The binder covered a mostly helical surface of ribosomal protein uS15 from Picrophilus torridus, where a strip of methionines and leucines ran between lysines and arginines. All structures and outcomes described here were predicted by computer, and none came from an experiment.

Target sequence: MARMHTRKRGRSGSKRIEVRERPSWIQYSDDEIKEMIVKMRKQGMTKSMIGIRLRDQYAIPGTRPVLHMKLGQVLKENNLESDVPEDLQALIERYKRAMKHLSLNKHDMNNKRKAQLIMSKMLRLIRYYKRTSRLPQDWSLERVLQ

Starting minibinder: DDVEDELEDTLEETLDIAAENPNVSFDDFKMIIELMILAEDAPPSELPEILEMAKEMLEKVRSQ

Modelled complex:
Amino acid sequence: MARMHTRKRGRSGSKRIEVRERPSWIQYSDDEIKEMIVKMRKQGMTKSMIGIRLRDQYAIPGTRPVLHMKLGQVLKENNLESDVPEDLQALIERYKRAMKHLSLNKHDMNNKRKAQLIMSKMLRLIRYYKRTSRLPQDWSLERVLQ
Amino acid sequence: DDVEDELEDTLEETLDIAAENPNVSFDDFKMIIELMILAEDAPPSELPEILEMAKEMLEKVRSQ
Repeated sequence: MARMHTRKRGRSGSKRIEVRERPSWIQYSDDEIKEMIVKMRKQGMTKSMIGIRLRDQYAIPGTRPVLHMKLGQVLKENNLESDVPEDLQALIERYKRAMKHLSLNKHDMNNKRKAQLIMSKMLRLIRYYKRTSRLPQDWSLERVLQ
Repeated sequence: DDVEDELEDTLEETLDIAAENPNVSFDDFKMIIELMILAEDAPPSELPEILEMAKEMLEKVRSQ
């Protein structure tokens, strides 16, 4: 019976470091990547979630090594950069989803409680950011929630 | 300033009752939320009127 070499030293295959350089294997043009970012933002995703989605689903390591731009710059060019801090923006989106669900399921007491807690947290954070000049004093929650 | 504190307390209590009481309708729950948003954006001169509206809503949810 012939001898078999049953163990090969893998060269630590699939290294993520190679993904983080400007890789030739990226199959999307700069414009296609920007369009993906715009679409995800219009769907309500935060910058953090967009970054994770680009990495995990599309194998794009980040906007800076590929586009030479921050993600916020891409959104700003498309008039989608929010003037609100990312944590407040996330609360606003959660609130909108909770109230939408509640309008369709009006007896969902758990979701009613969820909406209550989100609103309380949003108001505290808004007051904090106005006090610390991260939001303008004339910033309006009503306008944002339209 | 005393009006502002009373308004915050009244609205927080009203919303807390509304969120726990299944007899409070969605329309009333939403009205309380909209009143909180209005209060946040309102100038100080409007706060006494908003406080009266909040007190009326508080009594309404307490009675259900």

Each design was built on, and compared with, the best so far, called the reference. Substitutions were always in the 64-residue binder, and any residue numbered above 64 belonged to the target.

The first design was A18Q/I37A/D41A. A18 in helix 1 had grazed M109 and K112. In helix 2, I37 had rested against M119, L141, E142 and L145, and D41 had hydrogen-bonded to S140 and the backbone of L141 and E142. The predicted effect was strongly negative. No reliable binding pose emerged, plausibly because the alanines removed both packing and hydrogen bonds around L141, although A18Q may have contributed.

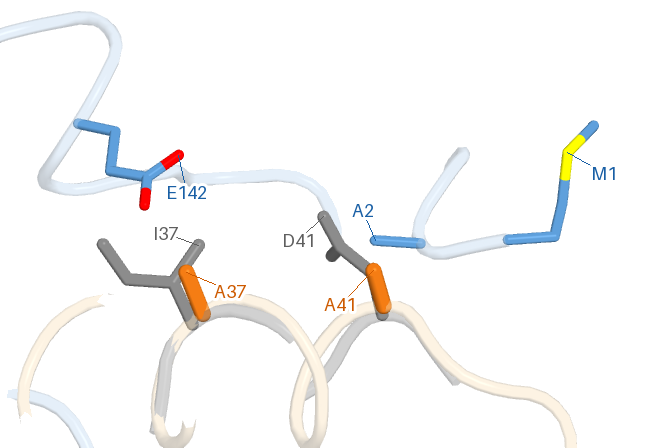
D41A and I37A with target M1, A2 and E142, the old binder overlaid on the new pose (old side chains gray, new ones orange, target residues blue). Dashes in these pictures mark polar contacts in a single prediction; the text goes by what most predictions agree on, which may be fewer bonds.

A18Y/P22A changed the lightly engaged A18 and a loop proline that had leaned on M109. The pair was expected to hurt badly, and the binder could not be placed with confidence. Tyrosine may have crowded the interface, or the loop may have needed proline's rigidity.

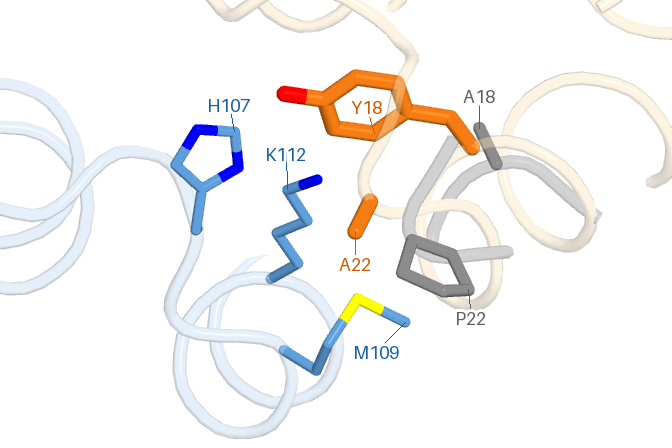
P22A and A18Y beside target H107, M109 and K112.

In D16E/A19V/E40D, D16 had hydrogen-bonded to Q116, A19 had touched that same glutamine, and E40 had met L123 and paired with R127. The predicted effect was negative. E16 added a salt bridge to R113, V19 reached K112 and R113, and D40 kept its partners. However, binder E8 lost R127 and M36 lost M119 and L123, which perhaps outweighed the gains.

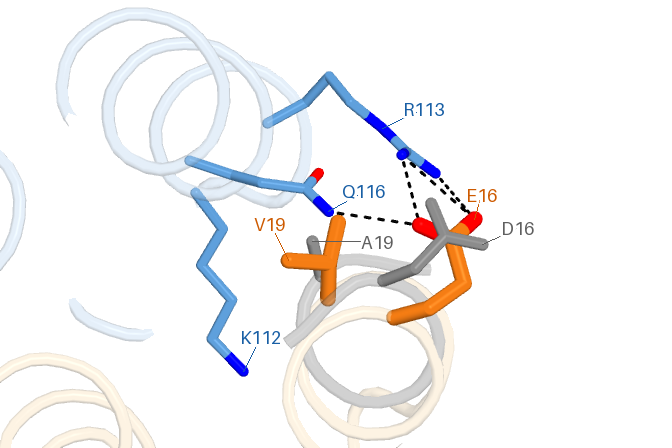
A19V and D16E with target K112, R113 and Q116.

D5E/E20N altered helix 1, where D5 had no lasting contact and E20 had formed a salt bridge with R113. It was expected to help and became the reference. E5 stayed free, N20 only brushed M109, R113 and Q116, and binder E40 gained packing against R127. These contacts did not readily explain the improvement.

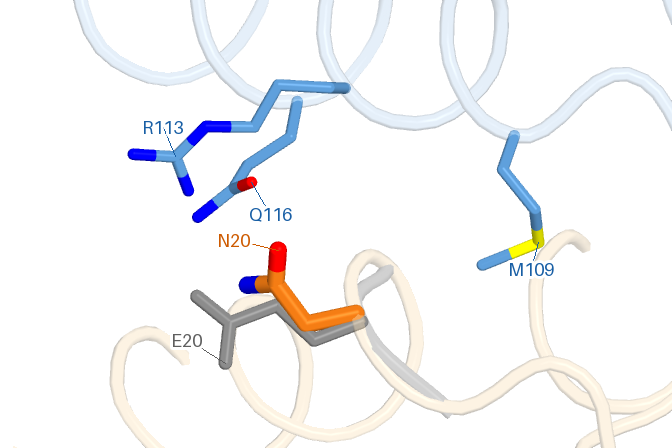
E20N near target M109, R113 and Q116.

Next came L15Q/N21W/P22W. L15 had lain against Q116, while in the loop N21 had skimmed M109 and K112 and P22 had rested on M109. The predicted effect was severely negative, with no dependable pose. Adjacent tryptophans may have been too bulky for the loop, though the lost leucine and proline were also suspects.

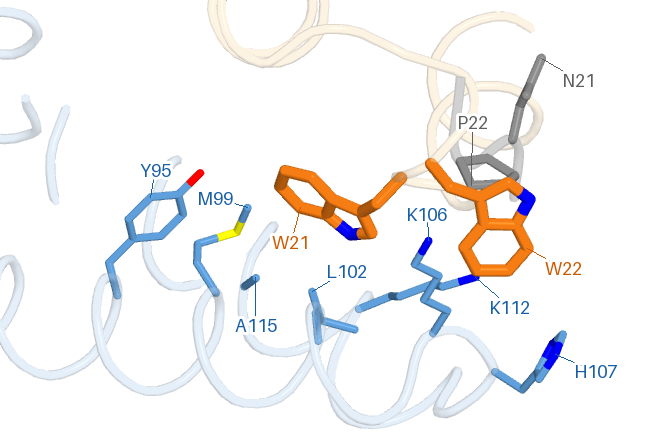
N21W and P22W, the old binder overlaid on the new pose, with target Y95, M99, L102, K106, H107, K112 and A115.

E12W replaced a helix 1 glutamate that had no steady partner. It was expected to make little difference. The tryptophan settled against M119 and S120, but binder M36 lost M119 and I37 lost L145, suggesting that contacts had merely been traded.

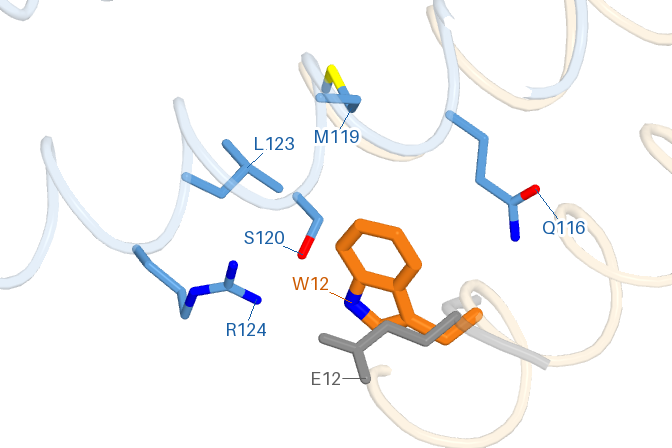
E12W with target Q116, M119, S120, L123 and R124.

In D16T/M36Y/D41N, D16 had engaged R113 and Q116, M36 had touched M119, and D41 had bonded to S140 and the E142 backbone. This design was expected to hurt. T16 scarcely reached Q116, Y36 lay on L123, and N41 bonded to K130 and S140 without the backbone contact. Losing that bond, or the packing on M119, could have been responsible.

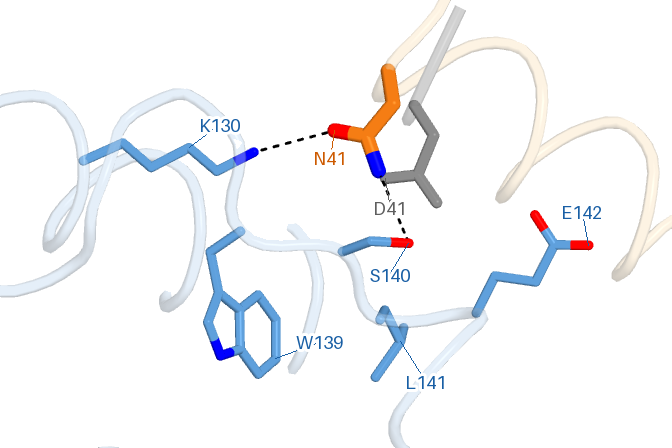
D41N with target K130, W139, S140, L141 and E142.

E40I removed a helix 2 glutamate that had packed against L123 and R127 and paired with the arginine's charge. The predicted effect was neutral. I40 met L123, I126 and L141 and made a backbone hydrogen bond to K130, while binder E4 picked up R127. Nonpolar packing and the new pairing apparently compensated for the old salt bridge.

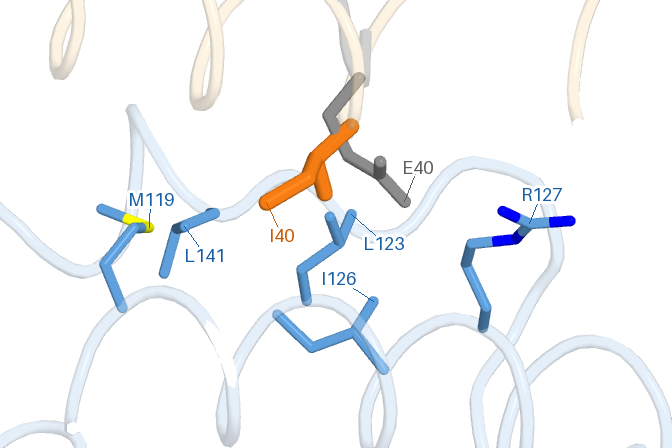
E40I among target M119, L123, I126, R127 and L141.

I33M changed a helix 2 residue that had touched Y95 and M119. Its predicted effect was positive, and it joined D5E/E20N in the reference. M33 kept both partners and extended to M99 and A115. The longer, unbranched side chain probably filled this nonpolar patch more completely.

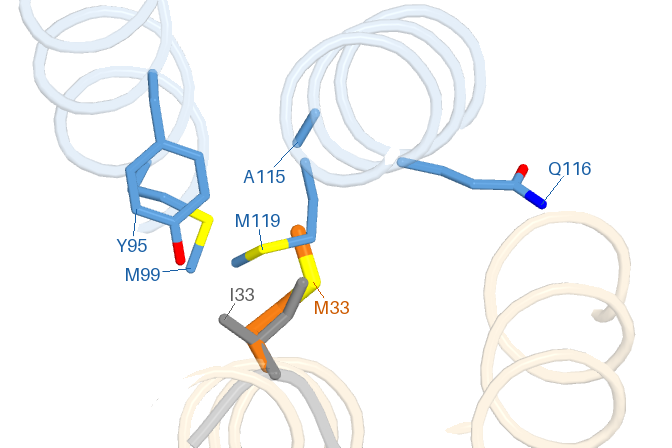
I33M among target Y95, M99, A115, Q116 and M119.

E8Y/D16L/M33E replaced that methionine along with E8, which had paired with R127, and D16, which had bonded to Q116. The combination was expected to hurt greatly, and no trustworthy pose was found. Placing a charge in the nonpolar patch was a likely cause, but M33E was never tried alone.

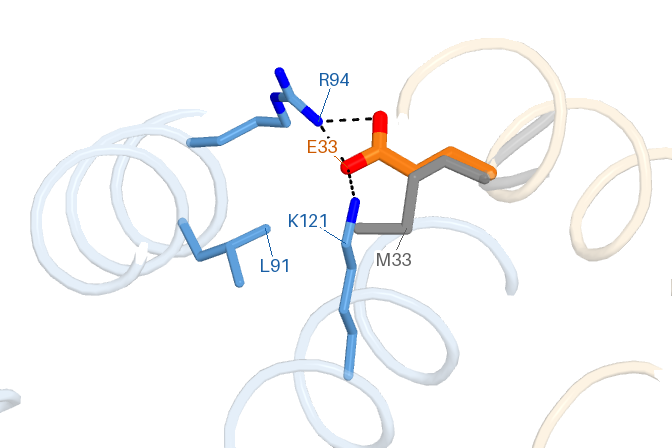
M33E, the old binder overlaid on the new pose, with target L91, R94 and K121.

In L15I/F26Y/D41I, L15 had touched Q116, F26 had lain against L102, S103 and K106, and D41 had bonded to S140 and the neighboring backbone. The predicted effect was negative. I15 and Y26 retained their partners, whereas I41 only packed against S140 and E142. The missing hydrogen bonds may have mattered, as may the loss of M99 by binder M33 and of L141 by I37.

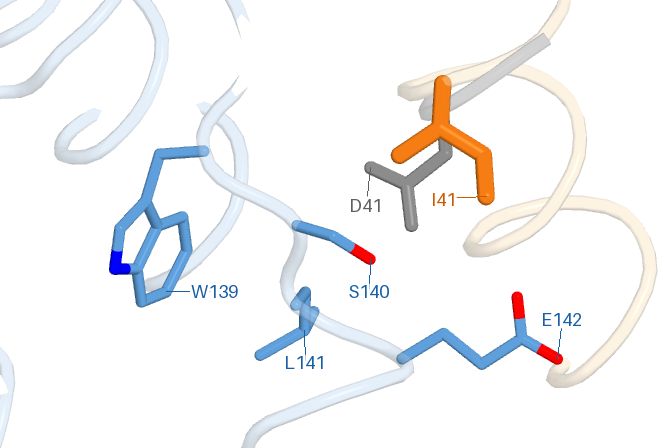
D41I beside target W139, S140, L141 and E142.

E8Q neutralized the helix 1 glutamate paired with R127. It was expected neither to help nor to hurt. Q8 still lay against the arginine, so the charge seemed dispensable.

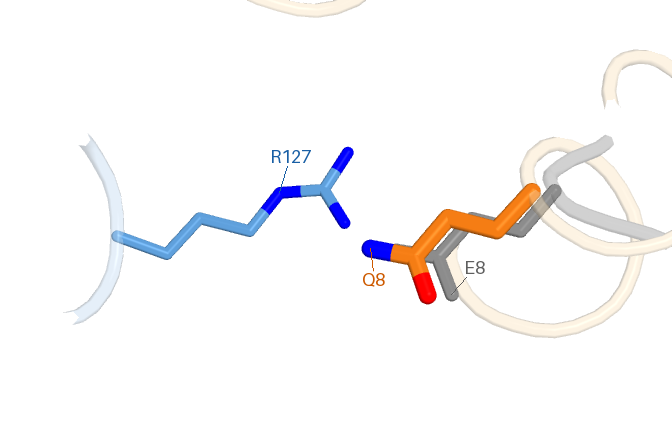
E8Q next to target R127.

F29L removed a helix 2 ring that had sat among L102, K112 and A115. The substitution was expected to hurt. Leucine kept only K112, and binder M33 lost Y95. The smaller side chain presumably could not span the space that the ring had filled.

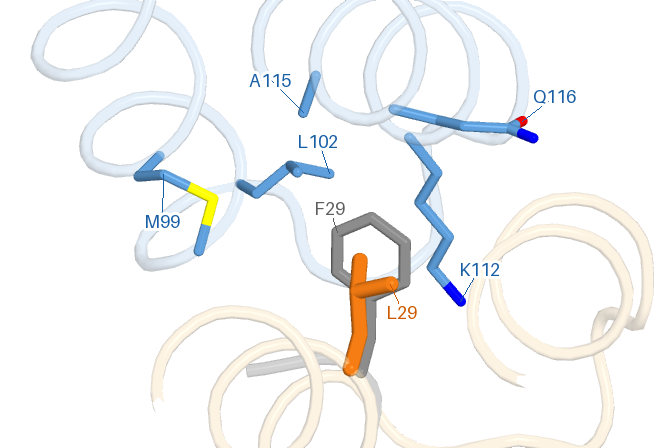
F29L with target M99, L102, K112, A115 and Q116.

D16T, now on its own, replaced the aspartate bonded to Q116. The predicted effect was negligible. Threonine preserved the hydrogen bond, suggesting that a small, uncharged polar group was enough.

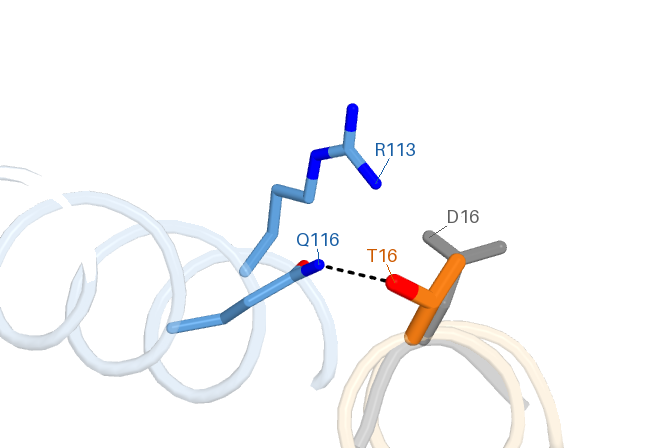
D16T near target R113 and Q116.

E8T/D41L changed the partner of R127 and the aspartate bonded to S140, L141 and E142. A large negative effect was predicted. T8 hardly reached the arginine, L41 packed without hydrogen bonds, and binder I37 lost L141 and L145. Since E8Q had been tolerated, D41L was the likelier cause, though a shorter residue at position 8 could also have contributed.

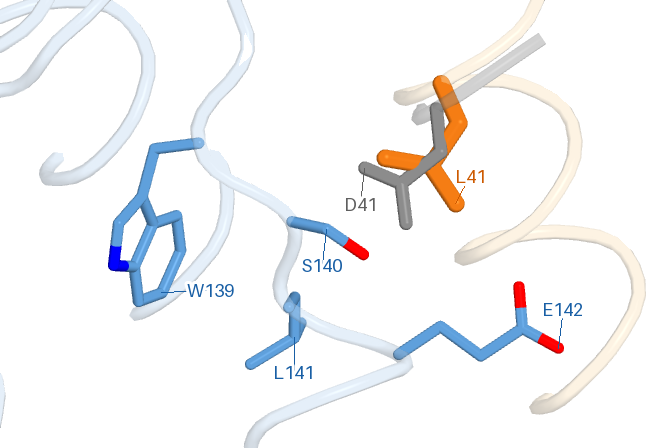
D41L with target W139, S140, L141 and E142.

L15T/I37H put polar residues where L15 had met Q116 and I37 had met M119, L141, E142 and L145. It was expected to hurt severely. T15 gained a hydrogen bond to Q116, but H37 lost L145 and binder M33 lost Y95 and M99. Histidine probably suited the largely nonpolar site poorly, although its effect could not be separated from that of L15T.

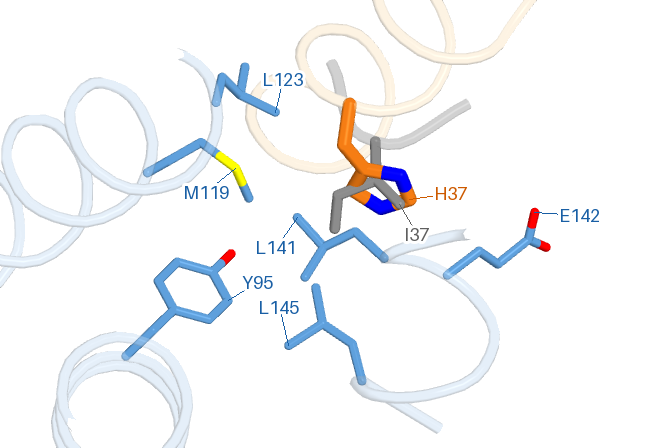
I37H among target Y95, M119, L123, L141, E142 and L145.

In E8Q/F26Y/E40V, both glutamates had paired with R127, E40 had also touched L123, and F26 had rested on L102, S103 and K106. The predicted effect was positive, and this design became the reference. Q8 lay against R127, Y26 kept the ring's partners, and V40 nestled among L123, I126 and L141, while binder M36 gained L123. Better nonpolar packing was a plausible reason, but E40I had reached the same residues without benefit, and no single substitution could be credited.

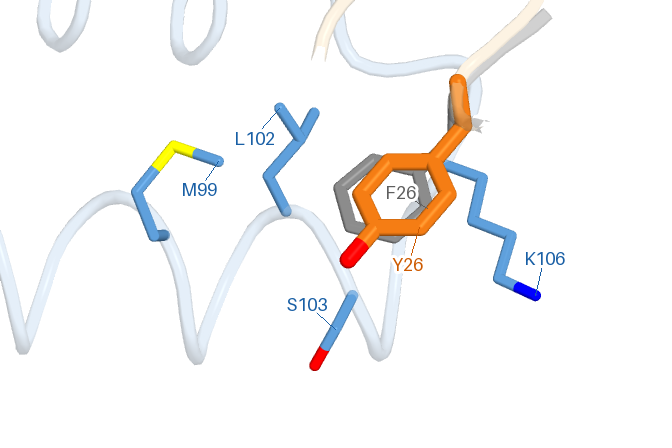
F26Y beside target M99, L102, S103 and K106.

L15Q replaced a leucine that now touched both Q116 and M119. It was expected to hurt. Q15 kept Q116 and bonded to S120 but lost M119, and binder M33 lost A115. The new hydrogen bond apparently did not repay the loss of nonpolar contact.

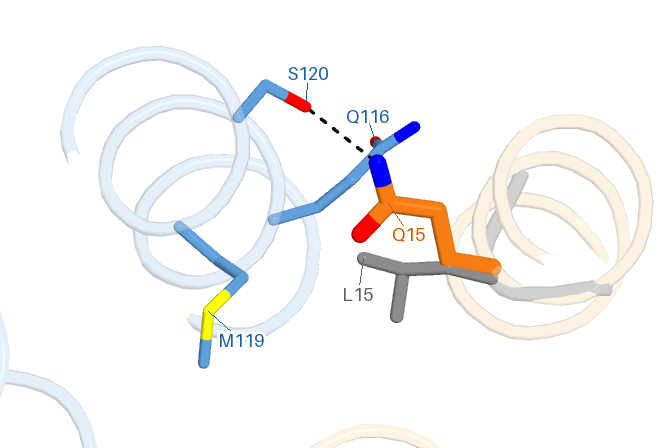
L15Q with target Q116, M119 and S120.

The best design overall carried D5E/E8Q/E20N/F26Y/I33M/E40V. Together, these substitutions were expected to help greatly relative to the start, and the interface was modelled with confidence.

Final sequence: DDVEEELQDTLEETLDIAANNPNVSYDDFKMIMELMILAVDAPPSELPEILEMAKEMLEKVRSQ

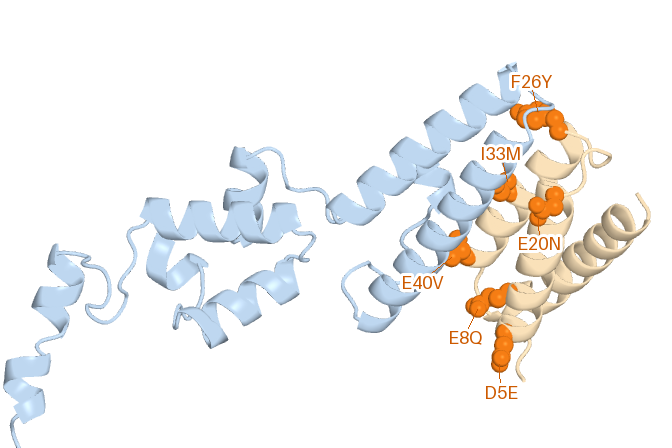
The final complex, with the target pale blue, the binder pale orange and side chains that differed from the start as orange spheres.

The predictions favored a binder whose helix 2 presented a continuous nonpolar face to uS15. That meant an aromatic ring at position 29 against L102, K112 and A115, methionine at 33 reaching Y95, M99, A115 and M119, and nonpolar M36 and I37 around M119. Position 26 accommodated phenylalanine or tyrosine, and position 40 could trade its salt bridge for valine or isoleucine against L123, I126 and L141. At 41 the predictions favored aspartate, hydrogen-bonded to S140 and the adjoining backbone despite the like charge of E142. On helix 1 they favored leucine at 15 and a hydrogen-bonding residue at 16, with no need for charge at 8, 16 or 20.

The clearest changes to avoid were leucine at 29 and glutamine at 15, each predicted to hurt on its own. A charge at 33, bulky aromatics in or near the loop, and replacement of P22, I37 or D41 were also disfavored, though that evidence came only from combined substitutions.